Sixteen mutants of a minibinder against a phage tail assembly chaperone

The target was a phage tail assembly chaperone from Veillonella intestinalis, and the sequence used may be one domain of it. Such chaperones help phage tails to assemble. The binder was a minibinder of 73 residues.

Target sequence: MATELNLIDVLLQQDAATLLQQETEEYEVKSLTRKTGKKFVLTLQGLNTDMFMKIRNQCTAKNKKGKEELNESKFSAKILLEGIKKPDFHSMKLAEHFNVGTPEEIMTKLFNAGETNEIAKRINVLSGQVVDVDDDIDVDEEIKN

Starting design: SAAAGRRRLTLTVVEMVLAFWRYGPPRPSPRLLELFERFKEAARERKASGGRGRDELQQAAQELFRAIEEERQ

This is the structural model for those sequences.
Amino acid sequence: MATELNLIDVLLQQDAATLLQQETEEYEVKSLTRKTGKKFVLTLQGLNTDMFMKIRNQCTAKNKKGKEELNESKFSAKILLEGIKKPDFHSMKLAEHFNVGTPEEIMTKLFNAGETNEIAKRINVLSGQVVDVDDDIDVDEEIKN
Amino acid sequence: SAAAGRRRLTLTVVEMVLAFWRYGPPRPSPRLLELFERFKEAARERKASGGRGRDELQQAAQELFRAIEEERQ
């Protein structure tokens, strides 16, 4: 028996479903609240690294020159589609309502650009990718060398 | 800065994480994922210290983006 606090023992004392539960956040889309007259609130959830890699793989295809290229619009749409837990936008009925062929295309029509960026940022923070730190970094110097 | 006469790209830490997923290779190597985790940890440490460690964060960012470019070759 361990005589000091053992982090593995702490994990074993918890239900696995509880340990694996994703972080969530409520987020009101004010433009949709105004348009519908009803408080339009999303439940956002984090995505793990495996999900980010899966989405990137799904959004990567060879361009006309045979090089792999990420479809950035599709990538953003899939991040939103998977990062919004409620309501569940995996709905062909809703896709038909918006005259689009896939659920992910709903994400390209429903939110304005500012909302899309903010929702994606919040999903990223919930994903544990970074603490929400408001610091600037001069990427231009990092890239050129 | 406009004074430099050269356009600079400035990103928050959150935007840099998103850029990693956008600009990185489709299947990042274990080395690249390790560098990504080191960058995120440097950002957390800077926040925890009240803003100290900017040089360390910048160095981690430089190393990460150089590795991204190397793996995209």

The starting design met the target through one strand and three helices. Its strand ran beside the target strand that holds I137 and V139: L9 and L11 paired with those two residues backbone to backbone, while R8 formed a salt bridge with target D138. In the first helix, V13, V14 and V17 lay against target V130 and its neighbors, and W21 sat among target F52, M53, R56, F75 and Q129. The second helix placed K40 beside Q129 and R46 near D135. The third brought A61 to I137 and F65 to V139. Much of this target surface is acidic, from D132 through E142, but hydrophobic residues are interspersed along it. All structures and all effects on binding described here were computed by a structure prediction model; they are reasonable estimates, not measurements.

The first mutant combined V14H+W21F+R27Q. In the parent sequence, V14 packed against target K121, V125 and V130. W21 packed in its pocket and hydrogen-bonded to R56 and Q129, while R27, in a loop, had no steady partner. The predicted binding change for V14H+W21F+R27Q was a decrease, so the parent sequence was kept. The model could not place the new side chains with confidence. Histidine is more polar than valine and phenylalanine is smaller than tryptophan, so either may have contributed, but the three substitutions were not separated.

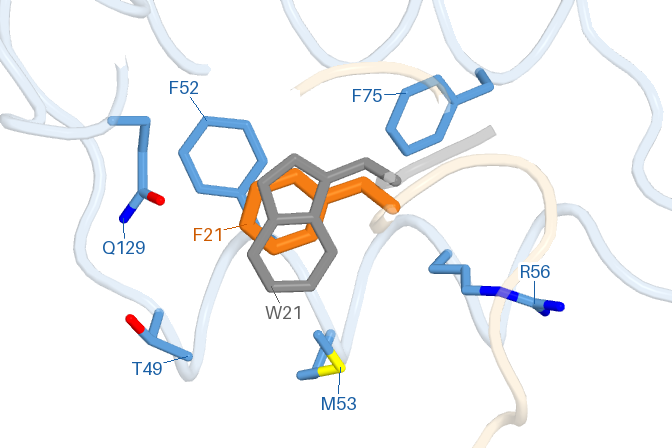
W21F, with the old side chain in gray, the new one in orange and target residues T49, F52, M53, R56, F75 and Q129 in blue. Throughout, dashed lines are the polar contacts of just the one model drawn; some don't hold up in repeat predictions, and the text doesn't count them.

The second mutant carried R6S+T10Y+P25W. R6 and T10, both on the strand, had packed against target D140 and D136, and the backbone of P25 had hydrogen-bonded to R56. In this binder, R6S+T10Y+P25W was predicted to reduce binding, and the parent sequence again stood. None of the three new residues settled into a reliable position. R6S removed a positive charge from an acidic neighborhood, a plausible part of the loss, though the blame cannot be divided.

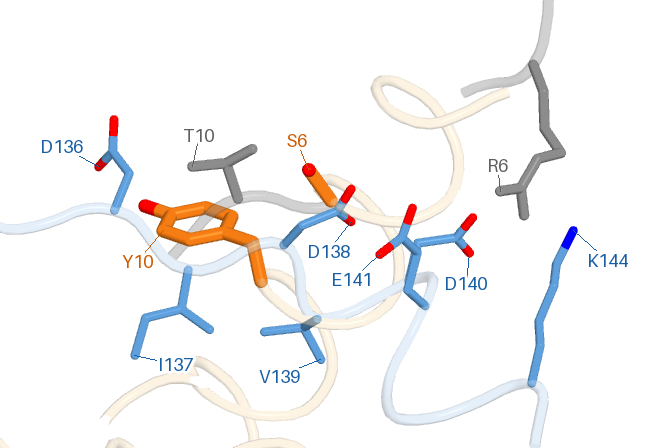
R6S and T10Y laid onto the earlier pose, near target residues D136, I137, D138, V139, D140, E141 and K144.

The third mutant carried R8E+L9R+V17T. R8 had its salt bridge with target D138, L9 packed on V139 and paired with its backbone, and V17 packed on V130. For this binder, R8E+L9R+V17T was predicted to help binding by a large margin, and all three substitutions were carried into the new parent sequence. R9 kept the backbone pairing with V139 and gained a salt bridge with E141. T17 touched V130 and V131, and its side chain hydrogen-bonded to the backbone of V131. E8, however, now lay close to D138, a residue of like charge. The gains at R9 and T17 may have outweighed that cost, but the three were never tested apart.

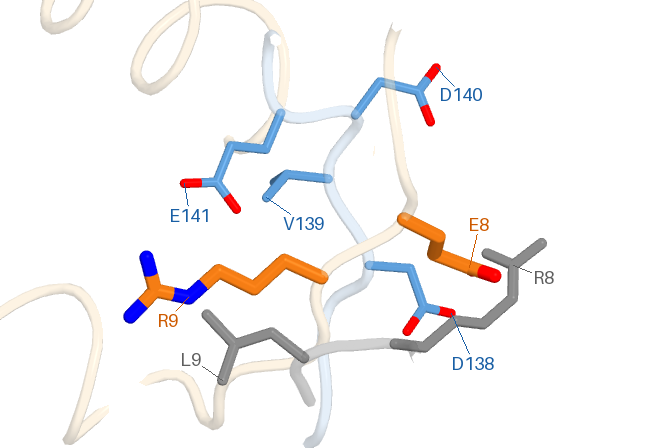
R8E and L9R, with the old binder laid onto the new pose, near target residues D138, V139, D140 and E141.

L11A came next, alone. L11 both paired with the backbone of target I137 and packed its side chain on that residue. The predicted binding change for L11A was a large decrease, and the parent sequence was retained. A11 kept the backbone pairing but lost the packing. Contacts from R6 to E141 and E142, and from E69 to the backbone of E142, also disappeared, while R27 gained a hydrogen bond to N57. The likeliest reason is that alanine is too small to cover I137.

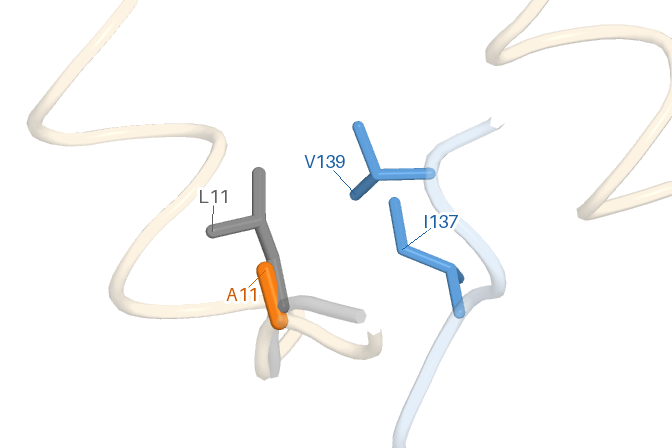
L11A beside target residues I137 and V139.

The next mutant was A2P+A4S+W21L. A2 and A4, near the start of the chain, had no steady contact with the target. W21 packed on F52, M53, R56 and Q129, and its side chain now hydrogen-bonded to the backbone of Q129. In this binder, A2P+A4S+W21L was predicted to reduce binding greatly, so nothing was carried forward. The model no longer held a dependable pose. Leucine is smaller than tryptophan, is not aromatic and cannot form that hydrogen bond, which may account for much of the loss, although the two companions were not ruled out.

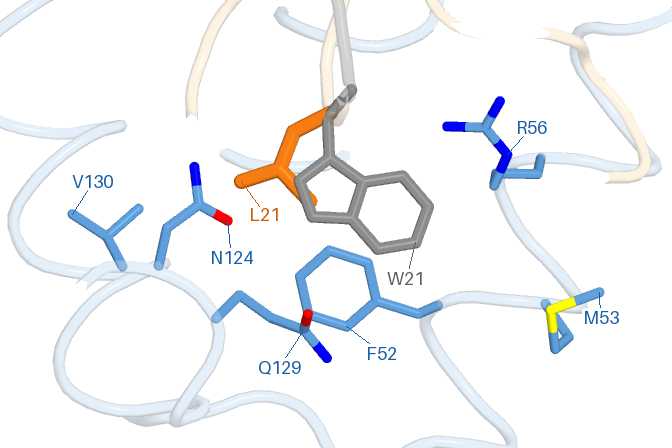
W21L among target residues F52, M53, R56, N124, Q129 and V130.

A61M enlarged a small residue of the third helix that packed on target I137. For this binder, A61M was predicted to hinder binding severely, and the parent sequence did not change. M61 was not placed with any certainty. Methionine is much bulkier than alanine, so there was probably too little room for it where the helix meets the target.

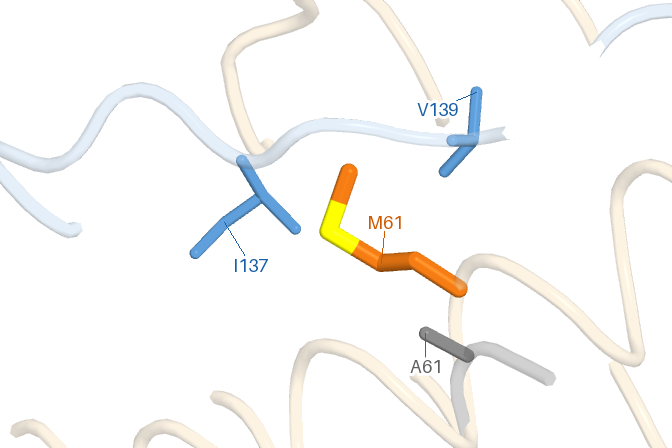
A61M beside target residues I137 and V139.

W21F was then tested by itself, against the same contacts with F52, M53, R56 and Q129. The predicted binding change for W21F was a large decrease, and W21 remained in the parent sequence. F21 had no trustworthy position. Phenylalanine is aromatic too, so aromaticity alone was evidently not enough; its smaller size and its lack of a hydrogen-bonding group are the likely shortcomings.

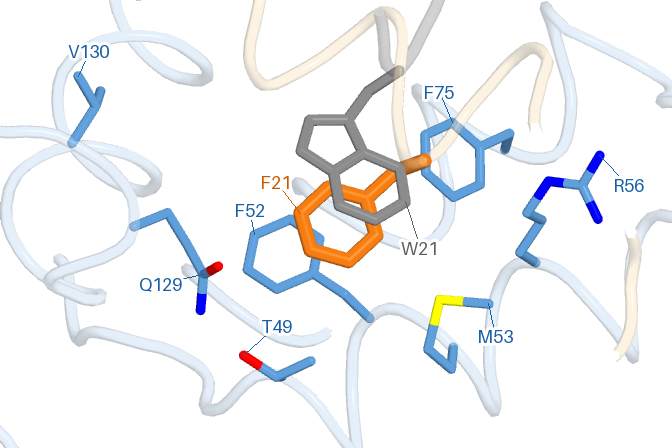
W21F, tested alone, among target residues T49, F52, M53, R56, F75, Q129 and V130.

K40S altered the second helix. The side chain of K40 hydrogen-bonded to Q129 and to the backbone of G128, and it also packed on V131. In this binder, K40S was predicted to reduce binding by a wide margin, so K40 was kept. No reliable contacts were seen for S40. Serine is polar, but it is much shorter than lysine and probably could not reach the same partners.

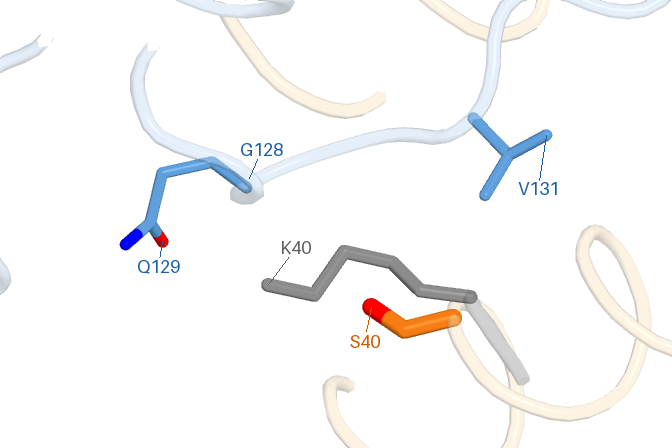
K40S near target residues G128, Q129 and V131.

The following mutant joined R7K+V13Q+P25R. R7 paired with the backbone of target E141, formed a salt bridge with it and packed on I143. V13 packed on V131, V133 and D135, with a backbone pairing to D135, whereas P25 only grazed R56. For this binder, R7K+V13Q+P25R was predicted to hinder binding strongly, and all three were dropped. The new side chains were left without a confident placement. Polar glutamine among valines is one plausible fault, but the trial does not isolate it.

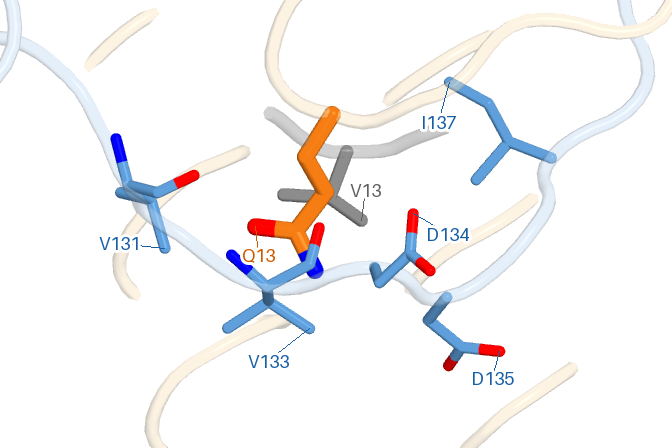
V13Q laid onto the earlier pose, near target residues V131, V133, D134, D135 and I137.

F65Y added a hydroxyl group to a residue of the third helix that packed on target V139, D140 and E141. The predicted binding change for F65Y was a large decrease, and F65 stayed. Y65 still packed on V139 and E141 and even gained a hydrogen bond to E141. Elsewhere, L11 lost its packing on I137, T12 on D134 and V14 on V131. The contacts at position 65 therefore do not explain the result; the losses elsewhere agree with it, but their cause is unclear.

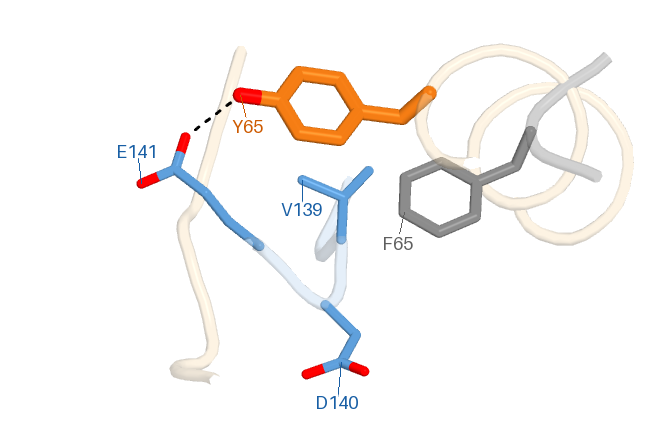
F65Y near target residues V139, D140 and E141.

The next mutant carried R6A+L18F+F36Y. R6 packed on D140, E141 and E142 and hydrogen-bonded to the backbone of D140; L18 packed on V130, and F36 on Q129. In this binder, R6A+L18F+F36Y was predicted to reduce binding sharply, and the parent sequence was kept. None of the replacements was confidently positioned. R6A gave up a positive charge beside acidic residues and L18F added bulk, but their shares cannot be told apart.

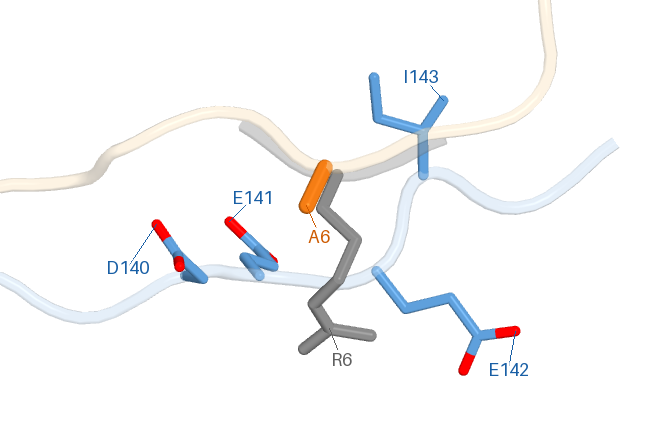
R6A laid onto the earlier pose, near target residues D140, E141, E142 and I143.

L18V tested position 18 alone, where leucine packed on target V130. For this binder, L18V was predicted to hinder binding greatly, so L18 was retained. V18 was not held in a definite pose. Valine is just as hydrophobic in character but smaller, and it may have filled the space beside V130 poorly.

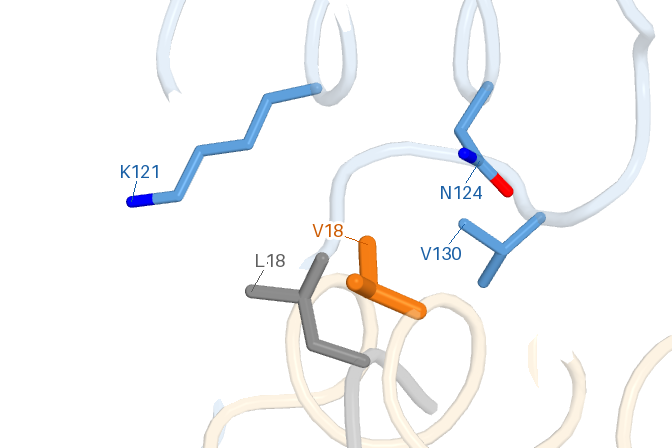
L18V near target residues K121, N124 and V130.

P25G changed the loop after the first helix, where P25 made only slight contact with target R56. The predicted binding change for P25G was a large decrease, and the proline stayed. The model lost confidence in the position of G25. So slight a contact does not explain so large an effect.

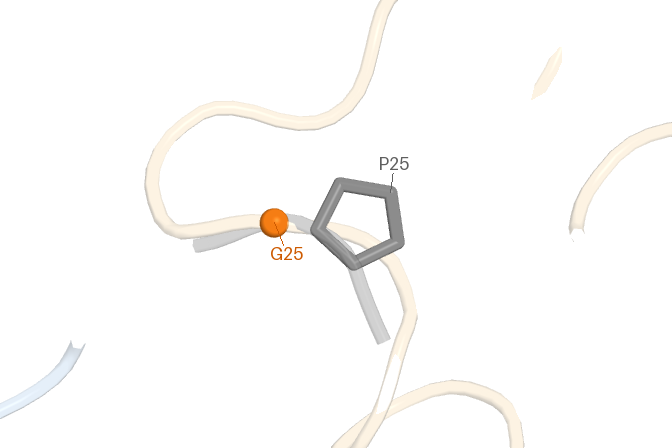
P25G laid onto the earlier pose, with no target residue close enough to be drawn.

R22L replaced a first-helix arginine that formed a salt bridge with target E72. In this binder, R22L was predicted to reduce binding by a large amount, and R22 was kept. L22 only skirted L70, E72, F75 and S76. R27 gained a hydrogen bond to N57, but T12 lost its packing on D134, and V14 lost both its packing on V131 and its backbone pairing with V133. Uncharged leucine could not replace the salt bridge, which probably mattered.

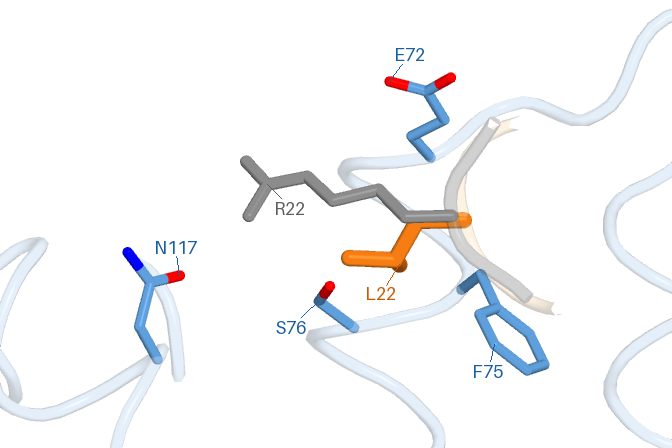
R22L near target residues E72, F75, S76 and N117.

V13F tested a larger hydrophobic residue where V13 packed on V131, V133 and D135. For this binder, V13F was predicted to hinder binding severely, and the valine was retained. F13 found no secure place. Phenylalanine is considerably larger than valine, and the space was probably too tight for it.

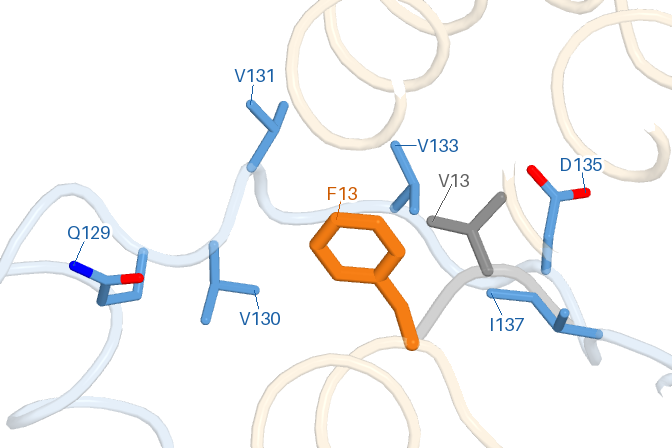
V13F among target residues Q129, V130, V131, V133, D135 and I137.

E69Q, the last mutant, altered the third helix. The side chain of E69 hydrogen-bonded to the backbone of target E142, yet its negative charge lay close to that of E142. The predicted binding change for E69Q was an increase, clear but not described as large, and the substitution was carried forward. Q69 merely approached E141, and R6 lost its contacts with D140, E141 and E142. The gain thus came despite fewer contacts; relief of the repulsion between like charges is the likely reason.

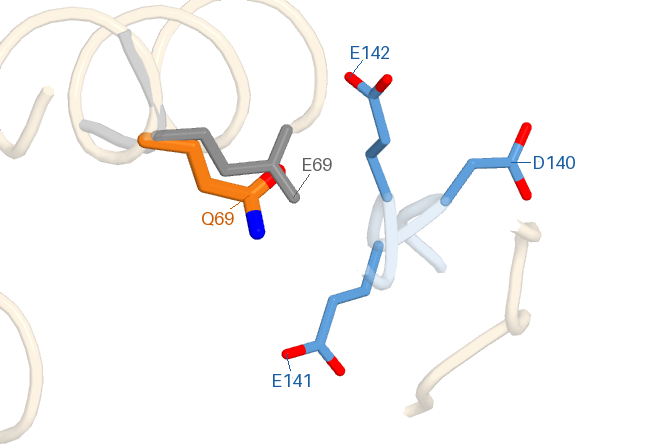
E69Q near target residues D140, E141 and E142.

The best design overall was therefore the starting sequence with R8E+L9R+V17T+E69Q, predicted to bind far better than the start.

Final design: SAAAGRRERTLTVVEMTLAFWRYGPPRPSPRLLELFERFKEAARERKASGGRGRDELQQAAQELFRAIQEERQ

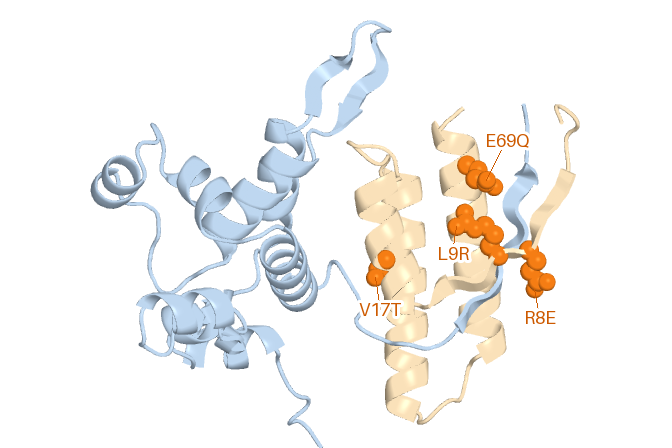
The whole final complex, with the target in pale blue, the binder in pale orange and the side chains that differ from the start as orange spheres.

For this target, the predictions favor a binder strand that pairs with I137, V139 and E141, with a leucine at position 11 to cover I137. The helices need hydrophobic side chains of closely fitted size: V13 and L18 against the valines of the 130–133 loop, F65 against V139, and A61, kept small, against I137. W21 should remain tryptophan, since phenylalanine failed alone and leucine failed in company. K40 needs its length to reach G128 and Q129, and R22 its positive charge to meet E72. P25 is best left alone, though its contacts do not say why.

Near the acidic stretch from D138 to E142, the predictions favor fewer negative charges on the binder, as E69Q showed on its own and the salt bridge of R9 with E141 suggests. The rule has limits: E8 sits beside D138 in the best design, having arrived together with R9 and T17, so its own effect is unknown. Nor does a new contact guarantee a gain, as F65Y showed. What the predictions advise against is trimming L11, L18, W21 or K40, enlarging V13 or A61, and giving up the charge of R22.